# Mutations in a nanobody designed against a Leptospira WD40 repeat protein

Target, from a Leptospira WD40 repeat domain-containing protein: MISSVEIINRPQSGEYKERIYDNDSAWKSADWSWVKFTNDNYDEWCGHFRGASYGAAISTSRNEILVLTSDCLYLLDTNVGNIIEIMESPQFKSITVSPQGDFILADSYHIQRLGKKLATMESINSPVEMDSIVFKEWVNDNLLIYCEEFTNWTRKLELQLNSKTWEIKILKSV

Starting nanobody (VHH): QVQLVESGGGLVQVGGSLRLSCVVSGSIFSLYSVGWYRQAPGKRREMVADIYSNGGTFYAGSVKGRFTISRDNAKKTSYLQMNNVKPEDTGVYYCRLRLKGPYWGQGTQVTVSS

This is the structural model for those sequences.
Amino acid sequence: MISSVEIINRPQSGEYKERIYDNDSAWKSADWSWVKFTNDNYDEWCGHFRGASYGAAISTSRNEILVLTSDCLYLLDTNVGNIIEIMESPQFKSITVSPQGDFILADSYHIQRLGKKLATMESINSPVEMDSIVFKEWVNDNLLIYCEEFTNWTRKLELQLNSKTWEIKILKSV
Amino acid sequence: QVQLVESGGGLVQVGGSLRLSCVVSGSIFSLYSVGWYRQAPGKRREMVADIYSNGGTFYAGSVKGRFTISRDNAKKTSYLQMNNVKPEDTGVYYCRLRLKGPYWGQGTQVTVSS
């Protein structure tokens, strides 16, 4: 069972057992990403994914892993890291996982929660129209989010997303 | 200079379908996301759907499963297919390019009658 994931720099030759996740997508960038997988027994191995790295997250409650690159969004199982599903050319730029194990994805304008499949995303309503969304840290059940207000980009905002109510609040303008 | 022109609005019965078009003048169309918005009388303009330059989509919860956004870069056109329309879908529909500046269309009226 895989217990953790970490985006890493390209490892030295032979440093890890390697597995290649090269999806034959229409977007074949020259960039590659490396994700270190740690198993329950502390064995470490490296997944090699096409595209620049945007994020990786593990959910123990879902028994699933997301790996987001510039080329693809990969959904993997936690058993041995087999591909469950791939989304090619994803619009997303970042991912995070809630304390409850829900995957949350963002692009520049919108925040969505992953449903049962990659094709099923649940919209998260925002009290403002967002631009340049950046996920920050979790504090308990609350995710700190920075963004600009779309069409009013001089207004910088701190938002809070609660992982139980799925409501976004404005904390302050900065 | 960029102009956006919506068309295809009109009267539609509840449960019916309507397809809106947004034609964009200028070569920049394929580089940017297109957003569709609507405004009912006395209400704020609200986002309905976005389509990204790479073809990815986003839908407001109130229209997801009923509306489909698409784009044709060769025709510099975005489409909003409205199915199973409801009275609350009544309003003026606008399209917009997602970049800084006043890149709105003039709007097209959609009226859902019972």

Residues are numbered sequentially along each chain, without an antibody numbering scheme. All structures and effects on binding are computed, and none has been tested experimentally.

The site spans strands and loops of the target. In the starting model, nanobody CDR2 residues Asp50, Tyr52, Asn54, Thr57, Phe58 and Tyr59 meet a patch formed by target Ser89, Gln91, Asp107, Tyr109, His110, Gln112 and Ser123. CDR3 residues Arg96, Arg98 and Lys100 face target Tyr109, Glu129, Phe150 and Trp153. From the framework, Tyr37 contacts target Glu129, Met47 rests on target His110, and Lys64 reaches the backbone of target Met121.

Each step mutates the template, meaning the best design so far, and is compared with it.

## Step 1: Y52Q/F58M

Y52Q/F58M is predicted to diminish binding sharply. In the template, Tyr52 lies against target Gln91, Asp107 and Tyr109 and hydrogen bonds to Asp107, while Phe58 covers target His110, Gln112 and Ser123. The variant has no reliable modeled placement. Exchanging both CDR2 rings for flexible chains may cost well-shaped packing surface, but the loss cannot be divided between them.

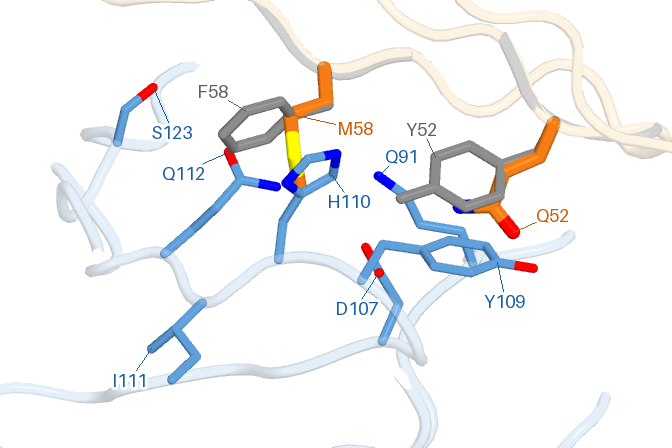
Y52Q/F58M laid onto the template pose near target Gln91, Asp107, Tyr109 and His110, with old side chains gray, new ones orange and target residues blue. Only one of the repeated predictions is pictured each time, with dashes for its possible hydrogen bonds; the description keeps to bonds found in a majority of the models.

## Step 2: D50S

With D50S, predicted affinity falls steeply. Asp50 hydrogen bonds to target His110, and with serine the complex can no longer be modeled confidently. Serine is shorter and uncharged, so it probably cannot replace the carboxylate as a partner for the imidazole.

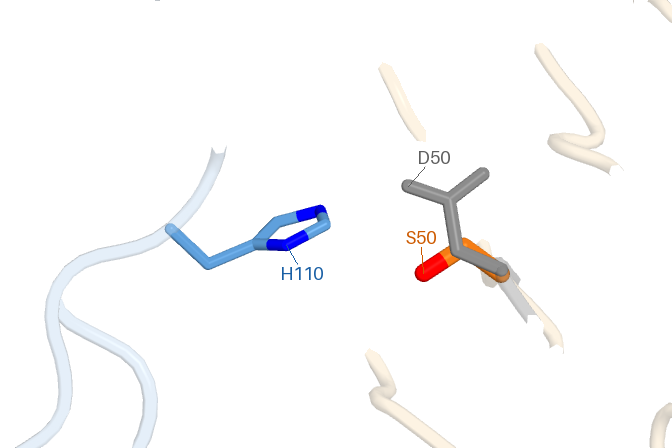
D50S beside target His110.

## Step 3: T57P/F58Y

T57P/F58Y leaves predicted affinity about unchanged, and the template stays. Tyr58 covers target His110, Gln112 and Ser123 as phenylalanine does, whereas Pro57 loses the backbone hydrogen bond from Thr57 to target Gln91. Elsewhere, Tyr52 stops packing against target Tyr109. Asp50 now packs against target His110, the Arg98 backbone bonds to target Tyr109, and Lys100 pairs with target Glu148. These gains and losses may cancel.

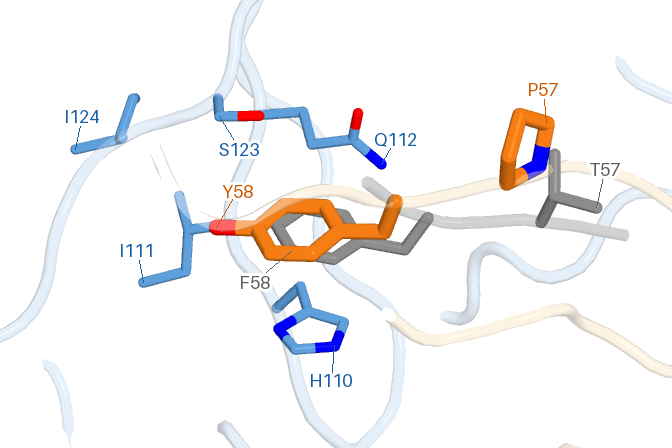
T57P/F58Y with target His110, Gln112 and Ser123.

## Step 4: Y52N/F58Y

Y52N/F58Y is expected to hurt, and the binding geometry becomes uncertain. Since Tyr58 is tolerated in step 3, Asn52 is the likelier cause. Asparagine can hydrogen bond, but it lacks the reach and broad face that Tyr52 presents to target Gln91, Asp107 and Tyr109.

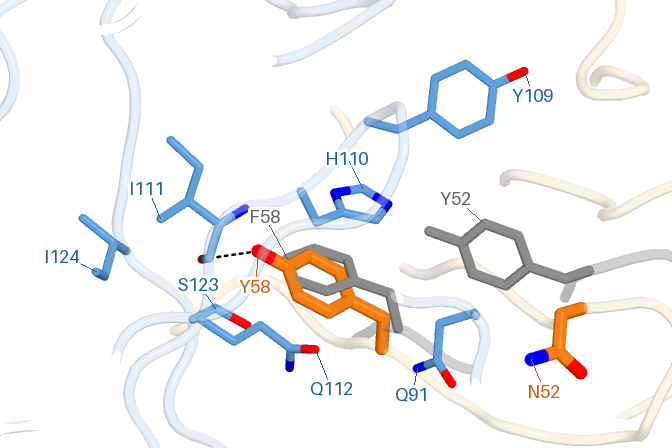
Y52N/F58Y with target Gln91, Tyr109, His110 and Gln112.

## Step 5: Y52L/F58Y

The Y52L/F58Y variant is predicted to bind more weakly and has no well-defined position on the target. Leucine offers nonpolar bulk but cannot hydrogen bond to target Asp107. Together with step 4, this suggests that neither a small polar group nor an aliphatic chain substitutes for Tyr52.

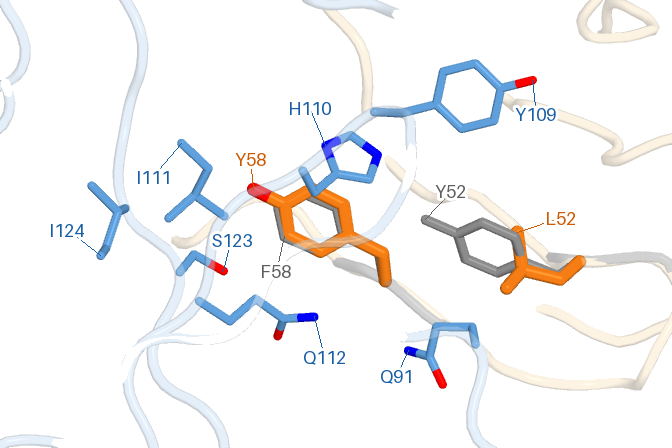
Y52L/F58Y laid onto the template pose near target Gln91, Tyr109 and His110.

## Step 6: F58Q

F58Q is predicted to diminish binding greatly, and the model gives no dependable complex. This single mutation isolates position 58. Its contact with target His110, Gln112 and Ser123 appears to need nonpolar surface, which a flexible, polar amide supplies poorly.

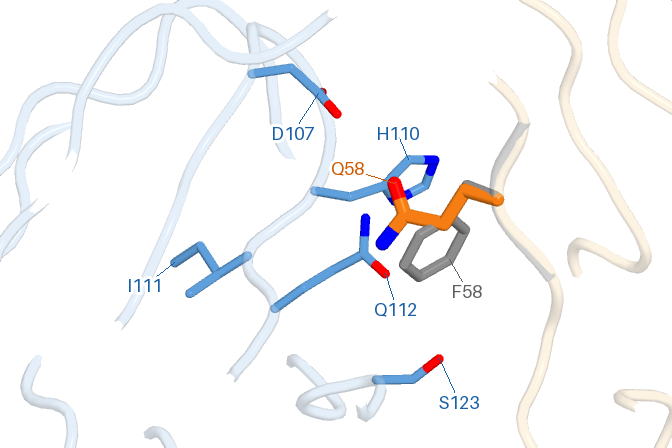
F58Q laid onto the template pose near target His110, Gln112 and Ser123.

## Step 7: N54K/F58N

Predicted affinity falls with N54K/F58N, and the nanobody's placement is unresolved. A long, charged lysine replaces Asn54, which hydrogen bonds to the backbone of target Ser89, and another amide replaces the Phe58 ring over target His110. Given step 6, the change at 58 could be enough, so the effect of Lys54 remains unknown.

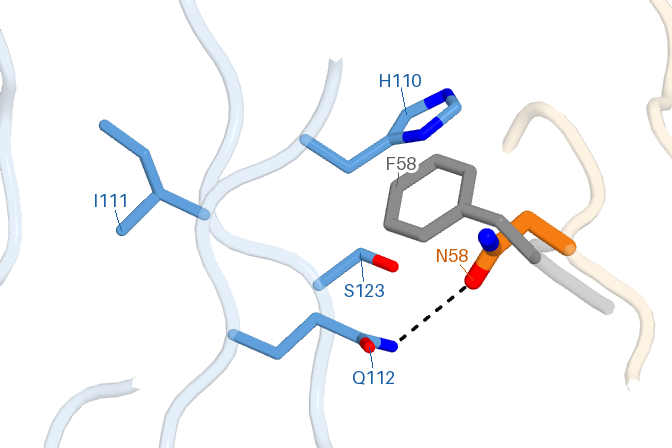
F58N, from the N54K/F58N variant, with target His110, Gln112 and Ser123.

## Step 8: K100R

K100R is predicted to boost binding and becomes the template. Lys100 in CDR3 leans against target Trp153. Arg100 keeps that contact and adds a salt bridge to target Glu148. Lysine reaches this glutamate in step 3, but the longer arginine, with its flat guanidinium group, may more readily engage the carboxylate and the indole together.

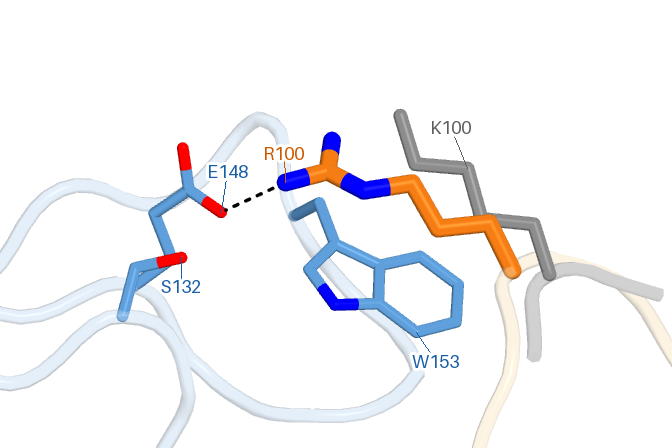
K100R with target Ser132, Glu148 and Trp153.

## Step 9: Y59D

Y59D has little effect on predicted affinity and is not kept. In the current template, Tyr59 only grazes target Ser123, whereas Asp59 hydrogen bonds to it through the backbone. That bond requires no particular side chain, which may explain why so large a chemical change matters so little.

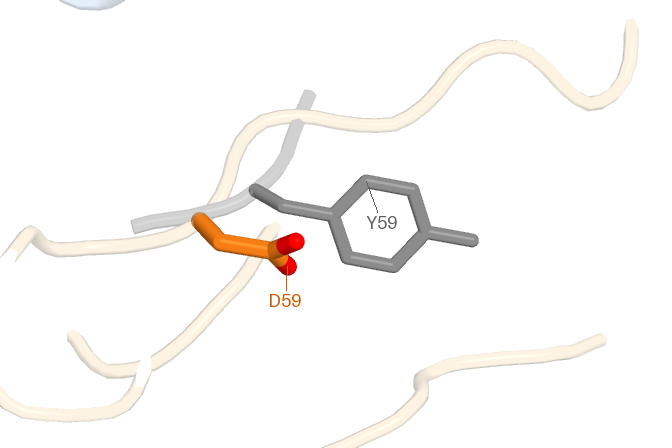
Y59D, with no target residue close enough to be drawn.

## Step 10: D50R

D50R is expected to hurt severely, and no credible docked arrangement emerges. A bulky cation replaces the carboxylate that bonds to target His110. Since small, neutral serine also fares badly, losing the aspartate is a plausible common cause, with crowding perhaps contributing here.

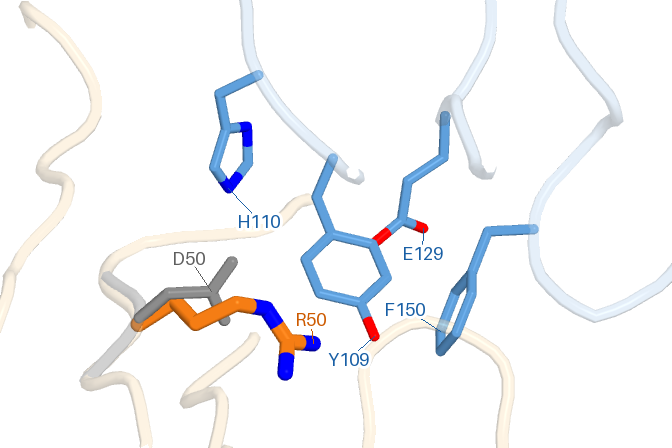
D50R laid onto the template pose near target Tyr109, His110, Glu129 and Phe150.

## Step 11: Y52F/R98M

Y52F/R98M is predicted to bind far more weakly, leaving its orientation on the target in doubt. Phenylalanine retains the ring of Tyr52 but lacks the hydroxyl for bonding to target Asp107. Arg98 lies against target Tyr109 and Phe150, bonds to Tyr109 through its backbone, and forms a salt bridge with target Glu129 that neutral methionine cannot make. Either polar loss, or both, could be responsible.

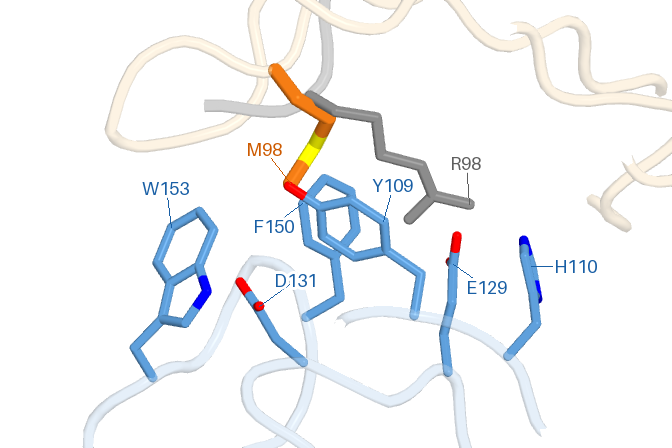
R98M, from the Y52F/R98M variant, laid onto the template pose near target Tyr109, Glu129 and Phe150.

## Step 12: G56N/F58V

Predicted affinity rises with G56N/F58V, and both mutations enter the template. Gly56 makes no lasting contact, while Asn56 packs against target Gln91 and hydrogen bonds to it, as two amides readily can. Val58 keeps the contact with target His110 but gives up Gln112 and Ser123. In the framework, Tyr37 loses its hydrogen bond to target Glu129, and Met47 no longer rests on target His110.

The new Gln91 contact may outweigh these losses, although neither mutation is tested alone. Position 58 evidently can do without a ring in this setting.

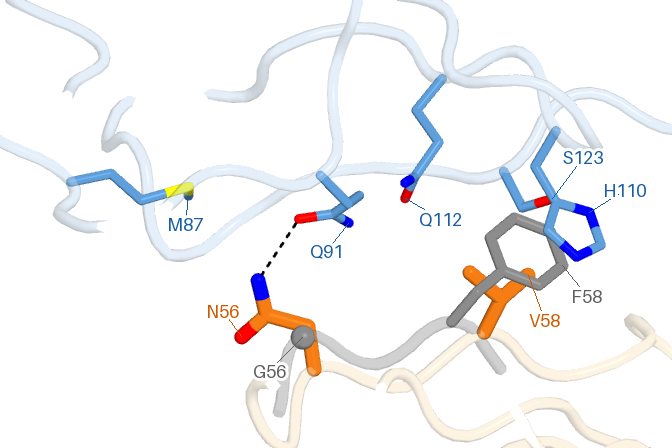
G56N/F58V with target Met87, Gln91, His110 and Gln112.

## Step 13: R96K

R96K is expected neither to help nor to hurt appreciably, so Arg96 stays. Both residues lie against target Phe150. A long, positively charged side chain seems sufficient here, with or without a guanidinium group.

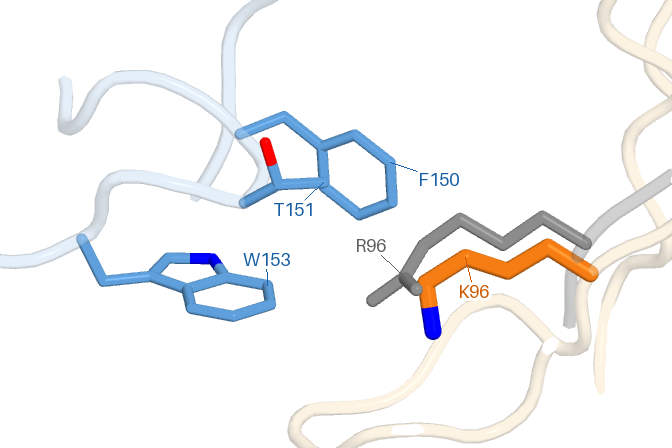
R96K with target Phe150, Thr151 and Trp153.

## Step 14: D50H/N56T

With D50H/N56T, predicted affinity drops markedly and the complex cannot be modeled with assurance. Histidine removes the carboxylate facing target His110, and the shorter threonine replaces the amide paired with target Gln91. Steps 2 and 10 point toward position 50, though Thr56 may share the responsibility.

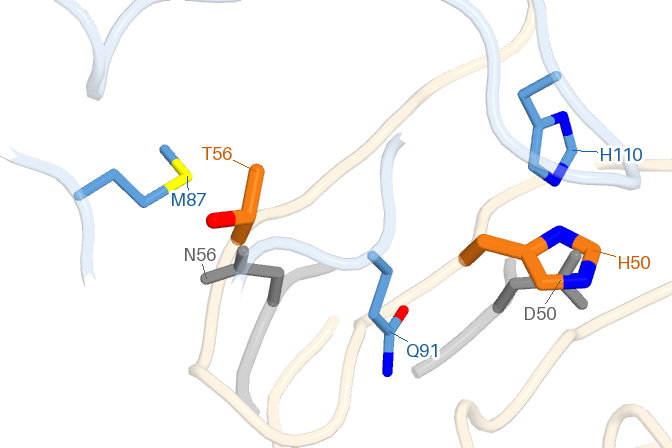
D50H/N56T with target Met87, Gln91 and His110.

## Step 15: L99I

Predicted affinity holds roughly steady with L99I, and the template is unchanged. Leu99 in CDR3 only brushes target Tyr109, Phe150 and Trp153, and Ile99 is similarly marginal near the latter two. Swapping isomers at such a peripheral position probably alters little.

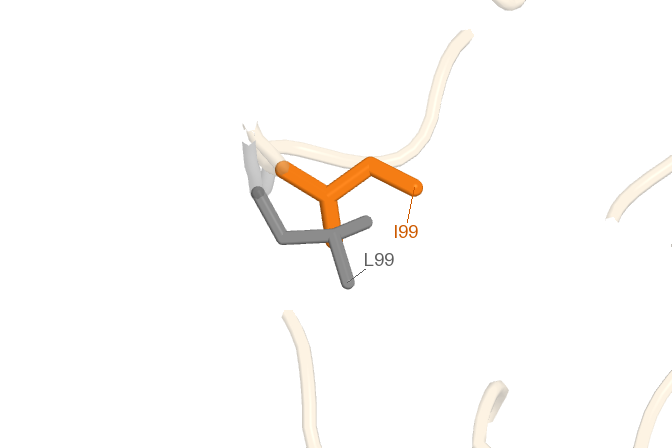
L99I, with no target residue near enough to be drawn.

## Step 16: V58I/Y59T

The V58I/Y59T variant is predicted to bind more tightly and becomes the template. Ile58, one carbon larger than valine, keeps the contact with target His110 and regains Gln112. Thr59 makes no persistent contact, where Tyr59 only skims target Ser123. Tyr37 also recovers its hydrogen bond to target Glu129. Fuller packing at 58 is a reasonable explanation, but the two mutations are not separated.

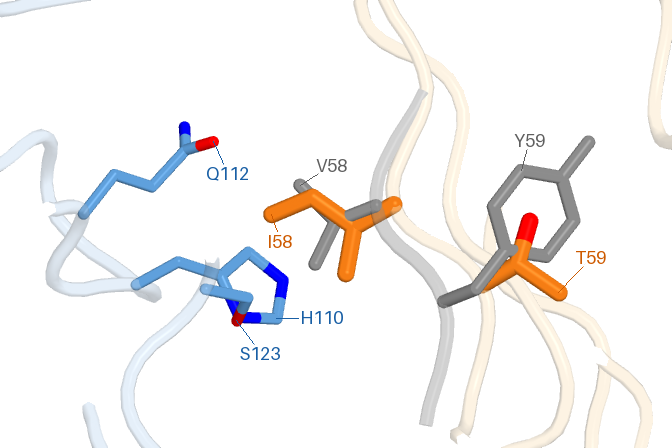
V58I/Y59T with target His110, Gln112 and Ser123.

## Final design

The best design carries G56N/F58I/Y59T/K100R and is predicted to bind far more tightly than the starting nanobody. Confidence in its modeled interface is moderate.

Final sequence: QVQLVESGGGLVQVGGSLRLSCVVSGSIFSLYSVGWYRQAPGKRREMVADIYSNGNTITAGSVKGRFTISRDNAKKTSYLQMNNVKPEDTGVYYCRLRLRGPYWGQGTQVTVSS

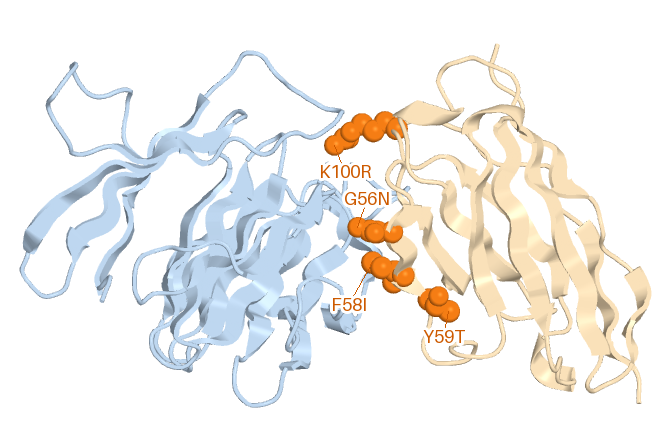
The final complex, with the target pale blue, the nanobody pale orange and side chains that differ from the start shown as orange spheres.

## What the predictions favor

In CDR2, the predictions favor aspartate at 50, facing target His110, and tyrosine at 52, offering both a ring and a hydroxyl near target Gln91 and Asp107. The best design also places asparagines at 54 and 56, where both bond to target Gln91 and Asn54 reaches the backbone of target Ser89. Position 58 suits a ring or branched hydrophobic side chain against target His110, with isoleucine extending to Gln112.

In CDR3, long cationic side chains suit the target's aromatic and acidic residues. Arginine is preferred at 100, between target Glu148 and Trp153, while arginine or lysine serves at 96, against target Phe150. Arg98 packs against target Tyr109 and Phe150, although its salt bridge to Glu129 is absent from the final model. Framework Tyr37 still bonds to that glutamate. Positions 59 and 99 appear tolerant of the changes tried.

The predictions argue against replacing Asp50 or putting a polar amide at 58. They also discourage replacing Tyr52 or Arg98, though that evidence comes only from paired mutations.